Mutating a minibinder against a Bacillales NUDIX protein

The target is a NUDIX domain-containing protein from Bacillales.

Target sequence: MISETTELPIRRSGIAAVLVKKVDGEDRVLLLKRASRTLNGAWCYIGGGIEPGEKAWQAAQREIREEKGIDIRTLYTGNTFDQFYSPATNDIYMAPVFVGLVEN

Starting minibinder: VIRRRYPPEAVAGPLAPFIRQLLAFAAADEQGNREAAGELPPGTTVEEVRSDSGRLLALEIRRADGSLLRRFVFRYQ

In silico complex, binder last:
């Protein structure tokens, strides 16, 4: 039974993605310079919000297309999540992390 | 260049979720079955290769016998 007096909500409104491209037998991970929660101006992975009517994997594909202009056909999920306490919203942010396999 | 080696369960820091996902991907691919979450073999080590300024350059995953399981090289755009 969850207590009714206090509860720390979980915000499940976003996704993250990391891009991997195999070039000459080498797995290359693509990072980009974007604002993130604590990495403003630093290099990070692709991320964004899930829009109404989207499944998480559709949001990941859309965010990758918007950022890189690439239609990812292969997404991998290993049940891995980016999660952290957010003081500003007093909640736990929880987002699935995808690997997007970039074609040559 | 700075190298730091650790067991997979010790991954930490702001990129930890993404490193964990790359490890899961490597494990699944090593098993030849991308339909299920993969587990790394016992004794697997992870080595972070960083520039002197702390930028992650590579992630090297090695089996207990020291052989290379997978290497990821980071490209910044």
């Amino acid at each position: 039974m969850i207590s009714e007096t206090t509860e720390l909500p979980i915000r499940r409104s976003g996704i993250a993605a990391v891009l991997v491209k195999k070039v000459d037998g080498e797995d290359r991970v693509l990072l980009l310079k974007r604002a993130s929660r604590t990495l403003n101006g630093a290099w990070c992975y692709i991320g964004g919000g899930i829009e109404p009517g989207e499944k998480a994997w559709q949001a990941a594909q859309r965010e990758i297309r918007e950022e890189k202009g690439i239609d990812i056909r292969t997404l991998y999920t290993g049940n891995t999540f980016d999660q952290f306490y957010s003081p500003a919203t007093n909640d736990i942010y929880m987002a699935p992390v995808f690997v997007g396999l970039v074609e040559n | 260049v700075i190298r730091r080696r650790y067991p997979p369960e010790a991954v930490a820091g702001p990129l930890a979720p993404f490193i964990r996902q790359l490890l899961a991907f490597a494990a699944a691919d090593e098993q030849g079955n991308r339909e299920a979450a993969g587990e790394l073999p016992p004794g697997t080590t992870v080595e972070e290769v960083r520039s002197d300024s702390g930028r992650l350059l590579a992630l090297e995953i090695r089996r207990a016998d020291g052989s290379l399981l997978r290497r990821f090289v980071f490209r910044y755009q």

Every structure here is a prediction, and every effect on binding comes from a computed interface score rather than an experiment.

The first mutant changes the binder with p.Pro17His and p.Phe72Asn, and computed binding goes down sharply. In the starting design, Pro17 in the first helix rests against target Asp82, while Phe72 in the fourth strand lies against target Asp27 and Val29. The mutant cannot be placed reliably on the target, and the loss cannot be assigned to either mutation alone.

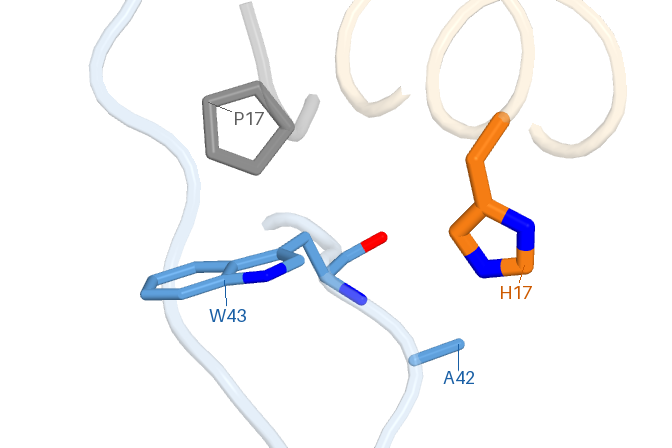
The p.Pro17His site near target Ala42 and Trp43, with the old binder laid onto the new pose, the old side chain gray, the new one orange and target residues blue. Throughout, dashed lines are the polar contacts of just the one model drawn; the text goes by what most predictions agree on, which may be fewer bonds.

Combining p.Ala24Thr with p.Tyr76Arg is predicted to be very harmful. Each chain has a Tyr76: the target's forms a hydrogen bond with the backbone of binder Ala24, and the binder's sits against target Leu31 and Trp43. The mutant has no dependable pose to show what becomes of these contacts.

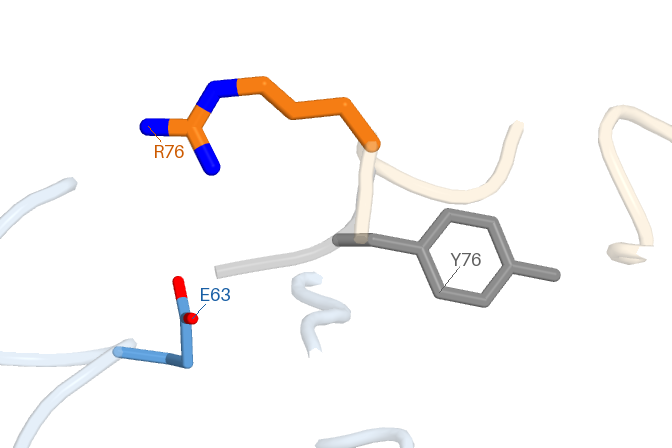
The p.Tyr76Arg site and target Glu63, with the old binder laid onto the new pose.

With p.Arg71Tyr, the binder is far inferior by the score. Arg71, in the fourth strand, only grazes target Asp27, and the mutant's placement is uncertain. So faint a contact does not explain the loss.

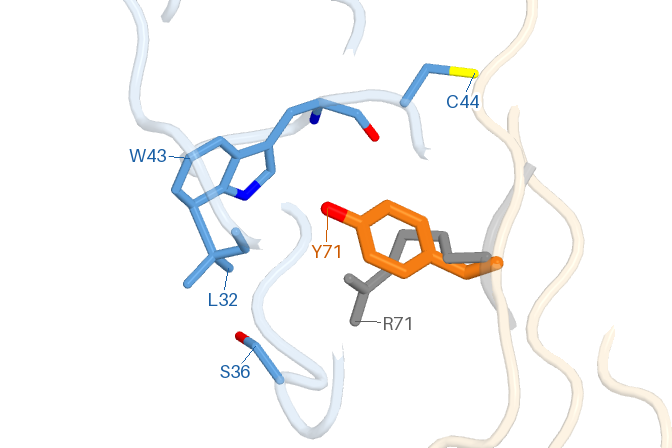
The p.Arg71Tyr site near target Leu32, Ser36, Trp43 and Cys44, with the old binder overlaid on the new pose.

The mutation p.Gln21Asn leaves computed binding about level. From the first helix, Gln21 reaches target Tyr76, Thr80, Val97 and Val99, forming hydrogen bonds with Thr80 and the Val97 backbone. The shorter asparagine keeps only a contact with Val97, which suggests those bonds bring little net benefit. The starting design remains the running best.

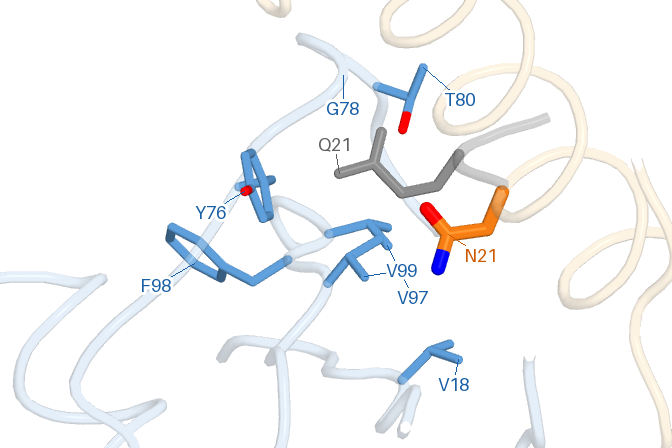
The p.Gln21Asn site among target Tyr76, Thr80, Val97 and Val99.

On its own, p.Tyr76Arg sends computed binding far down. The binder gives up the aromatic ring that meets target Leu31 and Trp43, and no reliable pose emerges. A charged side chain probably suits this hydrophobic patch poorly, which could also account for the earlier loss alongside p.Ala24Thr.

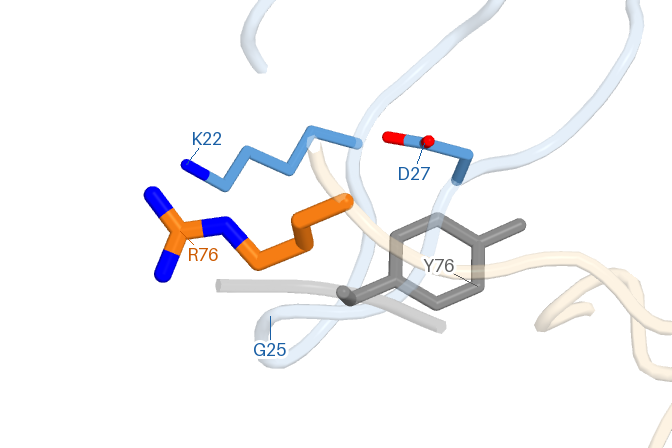
The p.Tyr76Arg site near target Lys22, Gly25 and Asp27, with the old binder overlaid on the new pose.

Together, p.Arg20Ala and p.Arg34Asp are predicted to be harmless. Binder Arg20 only skims target Thr80 and Phe81, and alanine still brushes Thr80. Arg34, in a binder loop, lightly touches target Tyr76 and Leu101, whereas aspartate finds no lasting partner. Both arginines seem peripheral here, and with no gain the mutations are set aside.

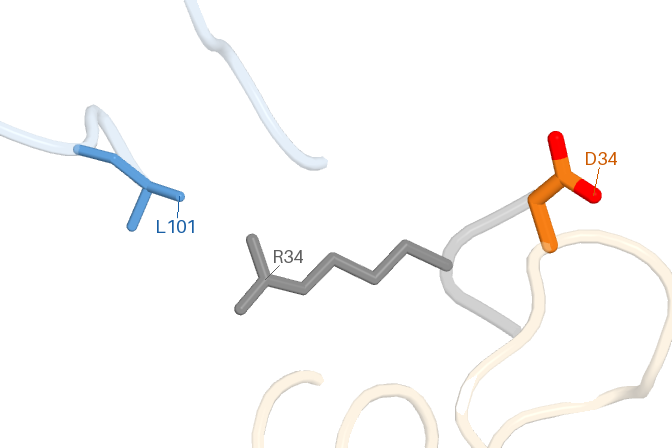
The p.Arg34Asp site beside target Leu101.

The mutant carrying p.Arg75Asp is superior by the score and becomes the running best. Binder Arg75 forms a salt bridge with target Glu26, but also holds its positive charge close to target Arg28. Aspartate gives up that bridge while keeping the contacts with Arg28 and Leu30, as well as the backbone hydrogen bonds to Val29 and Leu31 that pair the binder's strand with the target's. Relief of charge repulsion is a likely reason for the gain. Elsewhere, binder Ala24 comes into contact with target Gly78.

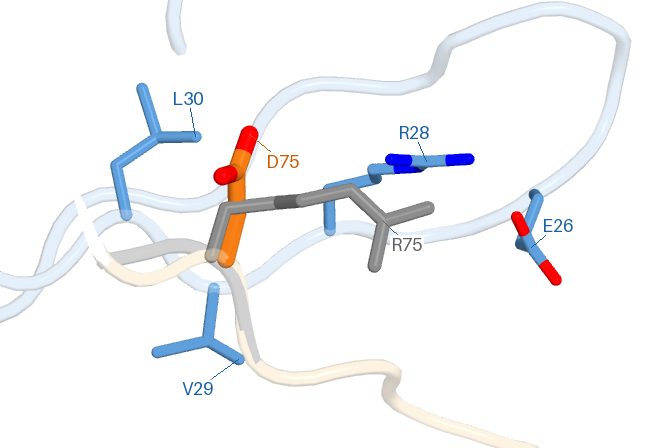
The p.Arg75Asp site along target Glu26, Arg28, Val29 and Leu30.

Adding p.Gln21Ala is predicted to be helpful, and it joins Asp75 in the running best. Before the change, glutamine forms hydrogen bonds with target Thr80 and the backbones of target Tyr76, Gly78 and Val97. Alanine simply nestles against Gly78 and Val97, while binder Arg20 settles onto target Thr80. A polar group must shed water to enter an interface, and its hydrogen bonds do not always repay that cost. A methyl group may avoid the expense and let the helix fit more comfortably.

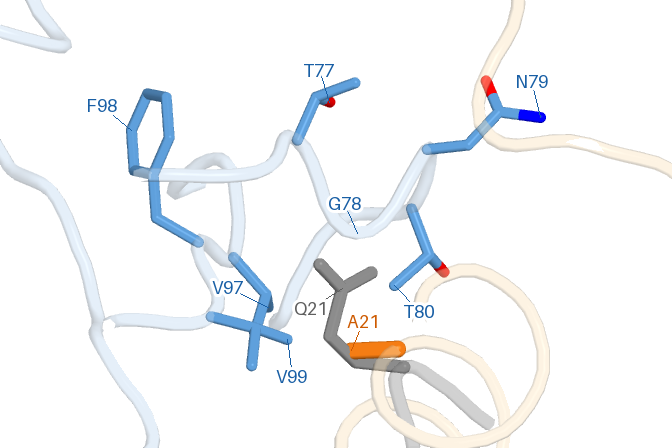
The p.Gln21Ala site facing target Gly78, Thr80, Val97 and Val99.

Computed binding hardly moves with p.Leu15Phe. Leu15 lies in a binder loop without a consistent target contact, and the larger ring only brushes target Leu31 and Trp43, apparently too lightly to matter. Leucine stays.

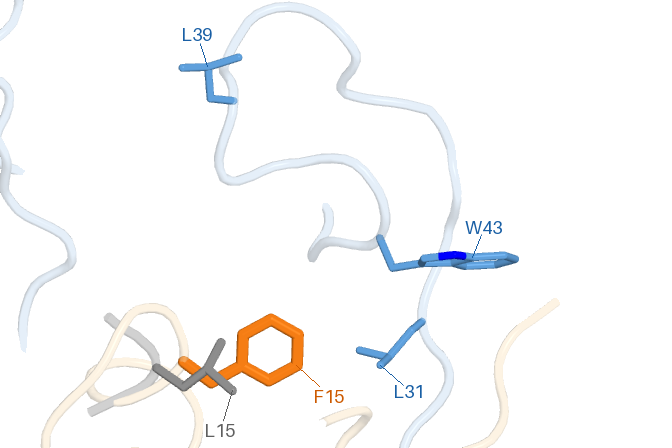
The p.Leu15Phe site near target Leu31, Leu39 and Trp43.

A mutant with p.Ala21Gln and p.Ala24Gln is inferior by the score. Gln21 regains its hydrogen bonds to target Thr80 and the Val97 backbone, and position 24 trades its contact with target Gly78 for a backbone hydrogen bond to target Tyr76. Binder Arg20 no longer rests on Thr80. The result fits a preference for small residues on this helix face, though it does not isolate the effect of Gln24. Both alanines stay.

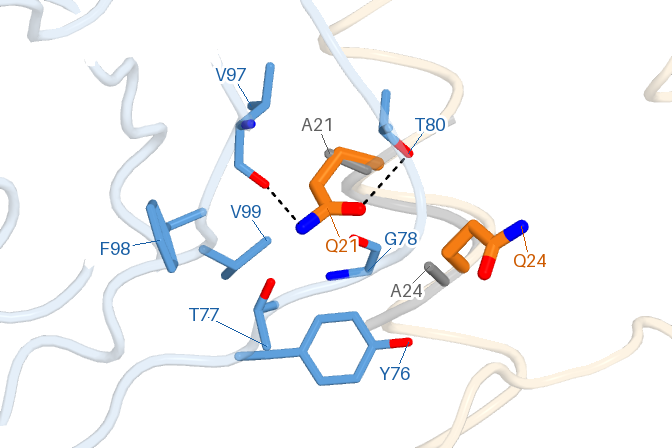
The p.Ala21Gln and p.Ala24Gln sites opposite target Tyr76, Gly78, Thr80 and Val97.

The mutation p.Arg20Met is predicted to be harmless and is not carried forward. In the running best, Arg20 both leans on target Thr80 and forms a hydrogen bond with it. Methionine keeps the contact without the bond, and binder Arg34 picks up target Tyr76. The hydrogen bond therefore looks dispensable.

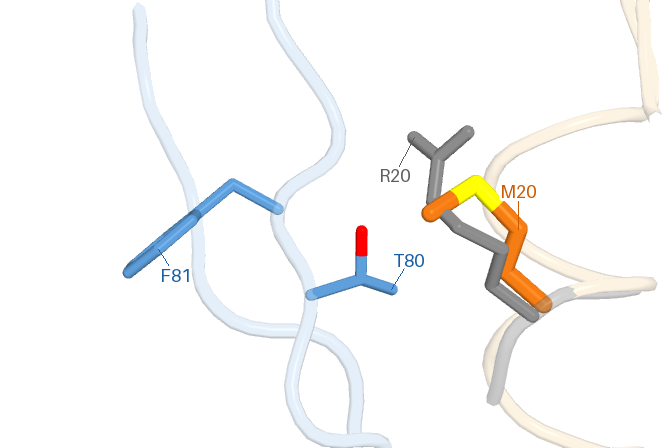
The p.Arg20Met site beside target Thr80 and Phe81.

By the score, p.Asp75Tyr roughly ties with the running best. Asp75 by now forms a salt bridge with target Arg28 and touches Leu30. Tyrosine instead makes hydrogen bonds to target Glu26 and Arg28, with the backbone pairing intact. Since a neutral residue serves as well as an acidic one, the earlier gain probably owes more to removing the positive charge than to adding a negative one. Aspartate is retained.

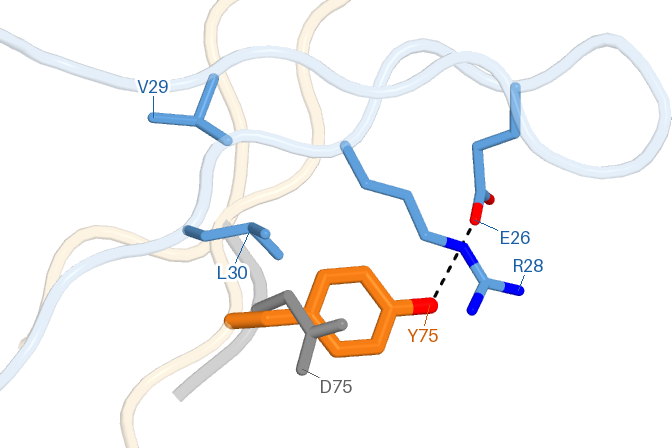
The p.Asp75Tyr site along target Glu26, Arg28, Val29 and Leu30.

Pairing p.Leu15Met with p.Phe18His leaves computed binding about where it was. Met15 makes glancing contact with target Leu31, and His18 keeps the phenylalanine's contacts with target Val18 and Tyr45 but not Asp82. Binder Gln77 gains a backbone hydrogen bond to target Leu31 and a contact with Leu32, while Ala21 loses touch with target Gly78. These shifts may offset one another, and neither mutation is kept.

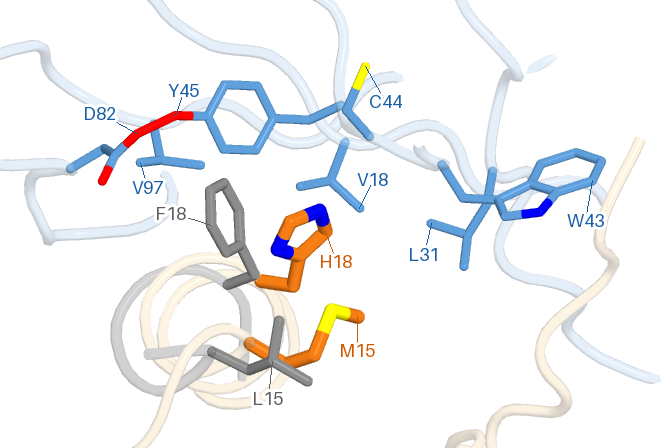
The p.Leu15Met and p.Phe18His sites near target Val18, Leu31, Trp43, Tyr45 and Asp82.

Introducing p.Phe72Arg is predicted to be strongly harmful. The phenylalanine ring lies across target Asp27 and Val29, whereas arginine offers only a salt bridge to Asp27. Binder Arg70 meanwhile loses its own bridge to Asp27, along with its close approach to the positive target Lys22. In effect, one salt bridge replaces another, and the lost hydrophobic contact is the likely cost.

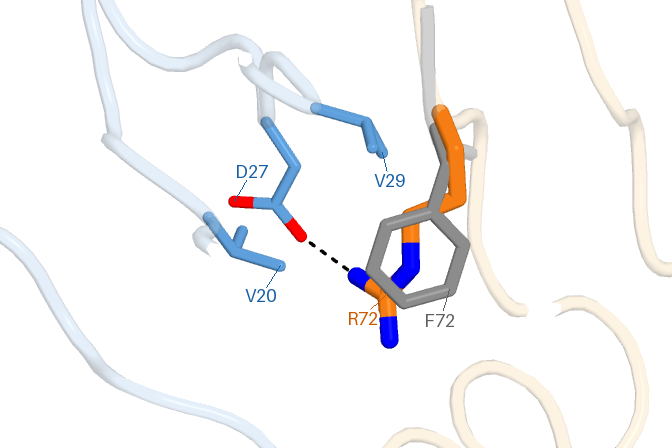
The p.Phe72Arg site facing target Val20, Asp27 and Val29.

The p.Leu15Val mutant scores on a par with the running best. Valine reaches target Trp43, where leucine had no steady contact, and binder Arg34 meets target Tyr76. The added contacts bring no clear predicted benefit, so leucine again stays.

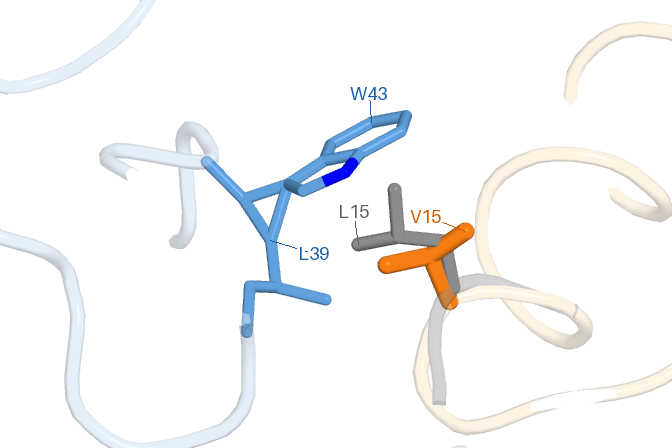
The p.Leu15Val site near target Leu39 and Trp43.

With p.Val73Tyr, computed binding is essentially unchanged. Either side chain touches target Glu26, and the backbone hydrogen bonds to target Asp27 and Val29 persist. This strand position seems to work mainly through its backbone, and valine is retained.

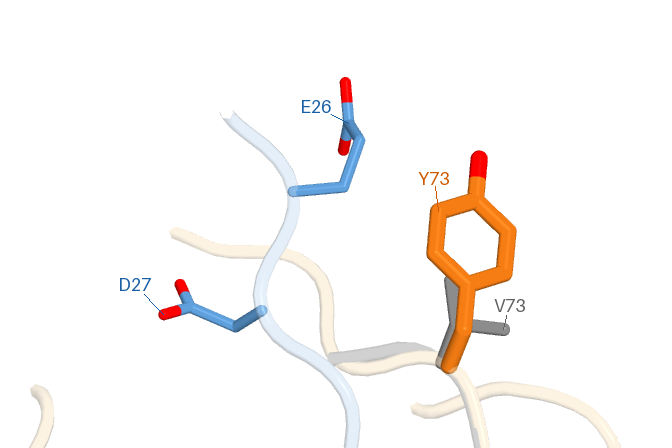
The p.Val73Tyr site beside target Glu26 and Asp27.

One position along, p.Phe74Val is predicted to be harmless but is not adopted. Valine still meets target Val29 and Leu31, and binder Phe18 now touches both as well, perhaps making up for the missing ring. Binder Asp75 stops resting against target Arg28 and Leu30, while Gln77 takes up contact with Leu30.

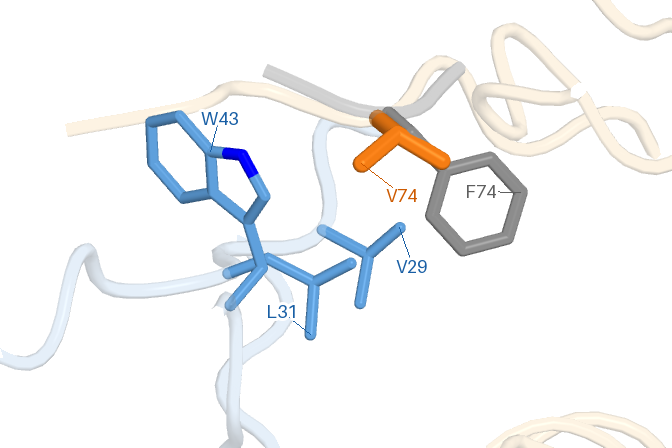
The p.Phe74Val site facing target Val29, Leu31 and Trp43.

The mutation p.Ala21Phe drives computed binding steeply down. Where alanine fits against target Gly78 and Val97, the ring spreads over Tyr45, Thr80, Phe81, Asp82 and Val97. Binder Phe18 and Arg34 gain contacts too, but Pro17, Arg20 and Asp75 lose their packing against target Asp82, Thr80 and Arg28, respectively. The bulky ring probably pushes the helix out of its preferred seat, and alanine stays.

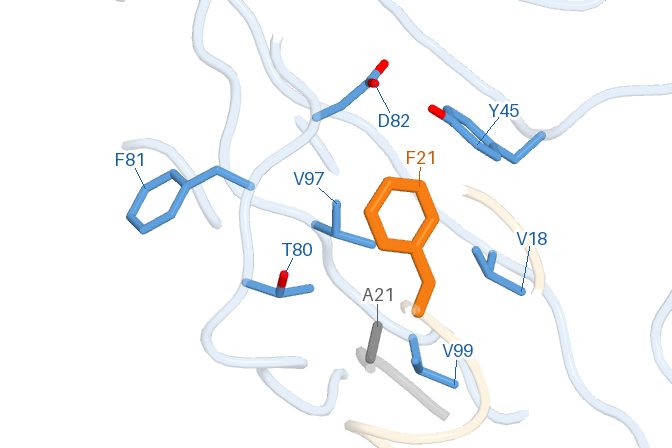
The p.Ala21Phe site among target Tyr45, Thr80, Phe81, Asp82 and Val97.

When p.Phe18Met and p.Ala28Ile are made together, computed binding goes up, and both enter the running best. Methionine keeps the contacts with target Val18 and Tyr45 while letting go of Asp82. Isoleucine rests against target Tyr76, which alanine scarcely reached. Binder Arg20 adds a hydrogen bond to the backbone of target Phe81, and Gln77 pairs with the backbone of target Leu31 and touches Leu32. A better hydrophobic fit along the helix is a plausible cause, but neither mutation can be credited alone.

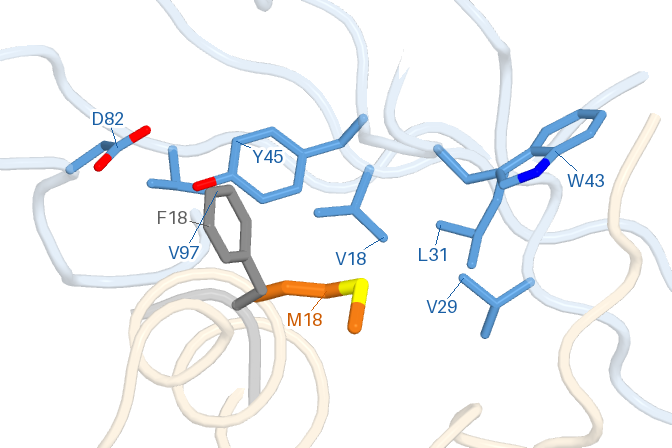
The p.Phe18Met site among target Val18, Val29, Leu31, Tyr45 and Asp82.

The best design overall carries p.Phe18Met, p.Gln21Ala, p.Ala28Ile and p.Arg75Asp, and it is far superior to the starting design by the score.

Final sequence: VIRRRYPPEAVAGPLAPMIRALLAFAAIDEQGNREAAGELPPGTTVEEVRSDSGRLLALEIRRADGSLLRRFVFDYQ

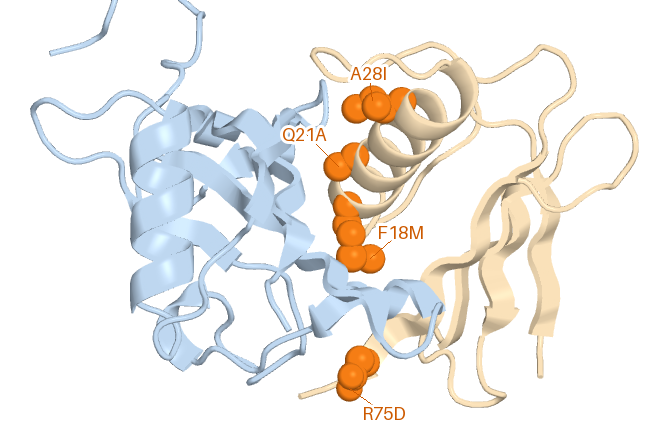
The whole final complex, with the target pale blue, the binder pale orange and the side chains that differ from the start as orange spheres.

The predictions favor a binder that pairs a strand with target Asp27, Val29 and Leu31, using the backbones of binder positions 73, 75 and 77. Along that strand, they favor aromatic side chains at Phe72, over target Val20 and Val29, and at binder Tyr76, against target Leu31 and Trp43. Arginine is best avoided at both. It is also disfavored at position 75, where aspartate or tyrosine sits more easily beside target Arg28. Position 73 tolerates valine or tyrosine, and position 74 phenylalanine or valine, but tyrosine in place of Arg71 is strongly disfavored for unclear reasons.

On the helix, the predictions favor a small residue at position 21, facing target Gly78 and Val97, with alanine ranking above glutamine and far above phenylalanine. Alanine is also the safest choice at 24, although that position is never changed alone. Around these, the best design places hydrophobic side chains: Met18 and Leu22 near target Val18, and Phe25 and Ile28 against target Tyr76. Positions 15 and 20 are more forgiving. Across this surface, a snug nonpolar fit and intact strand pairing appear to do more for computed binding than extra side-chain hydrogen bonds or salt bridges.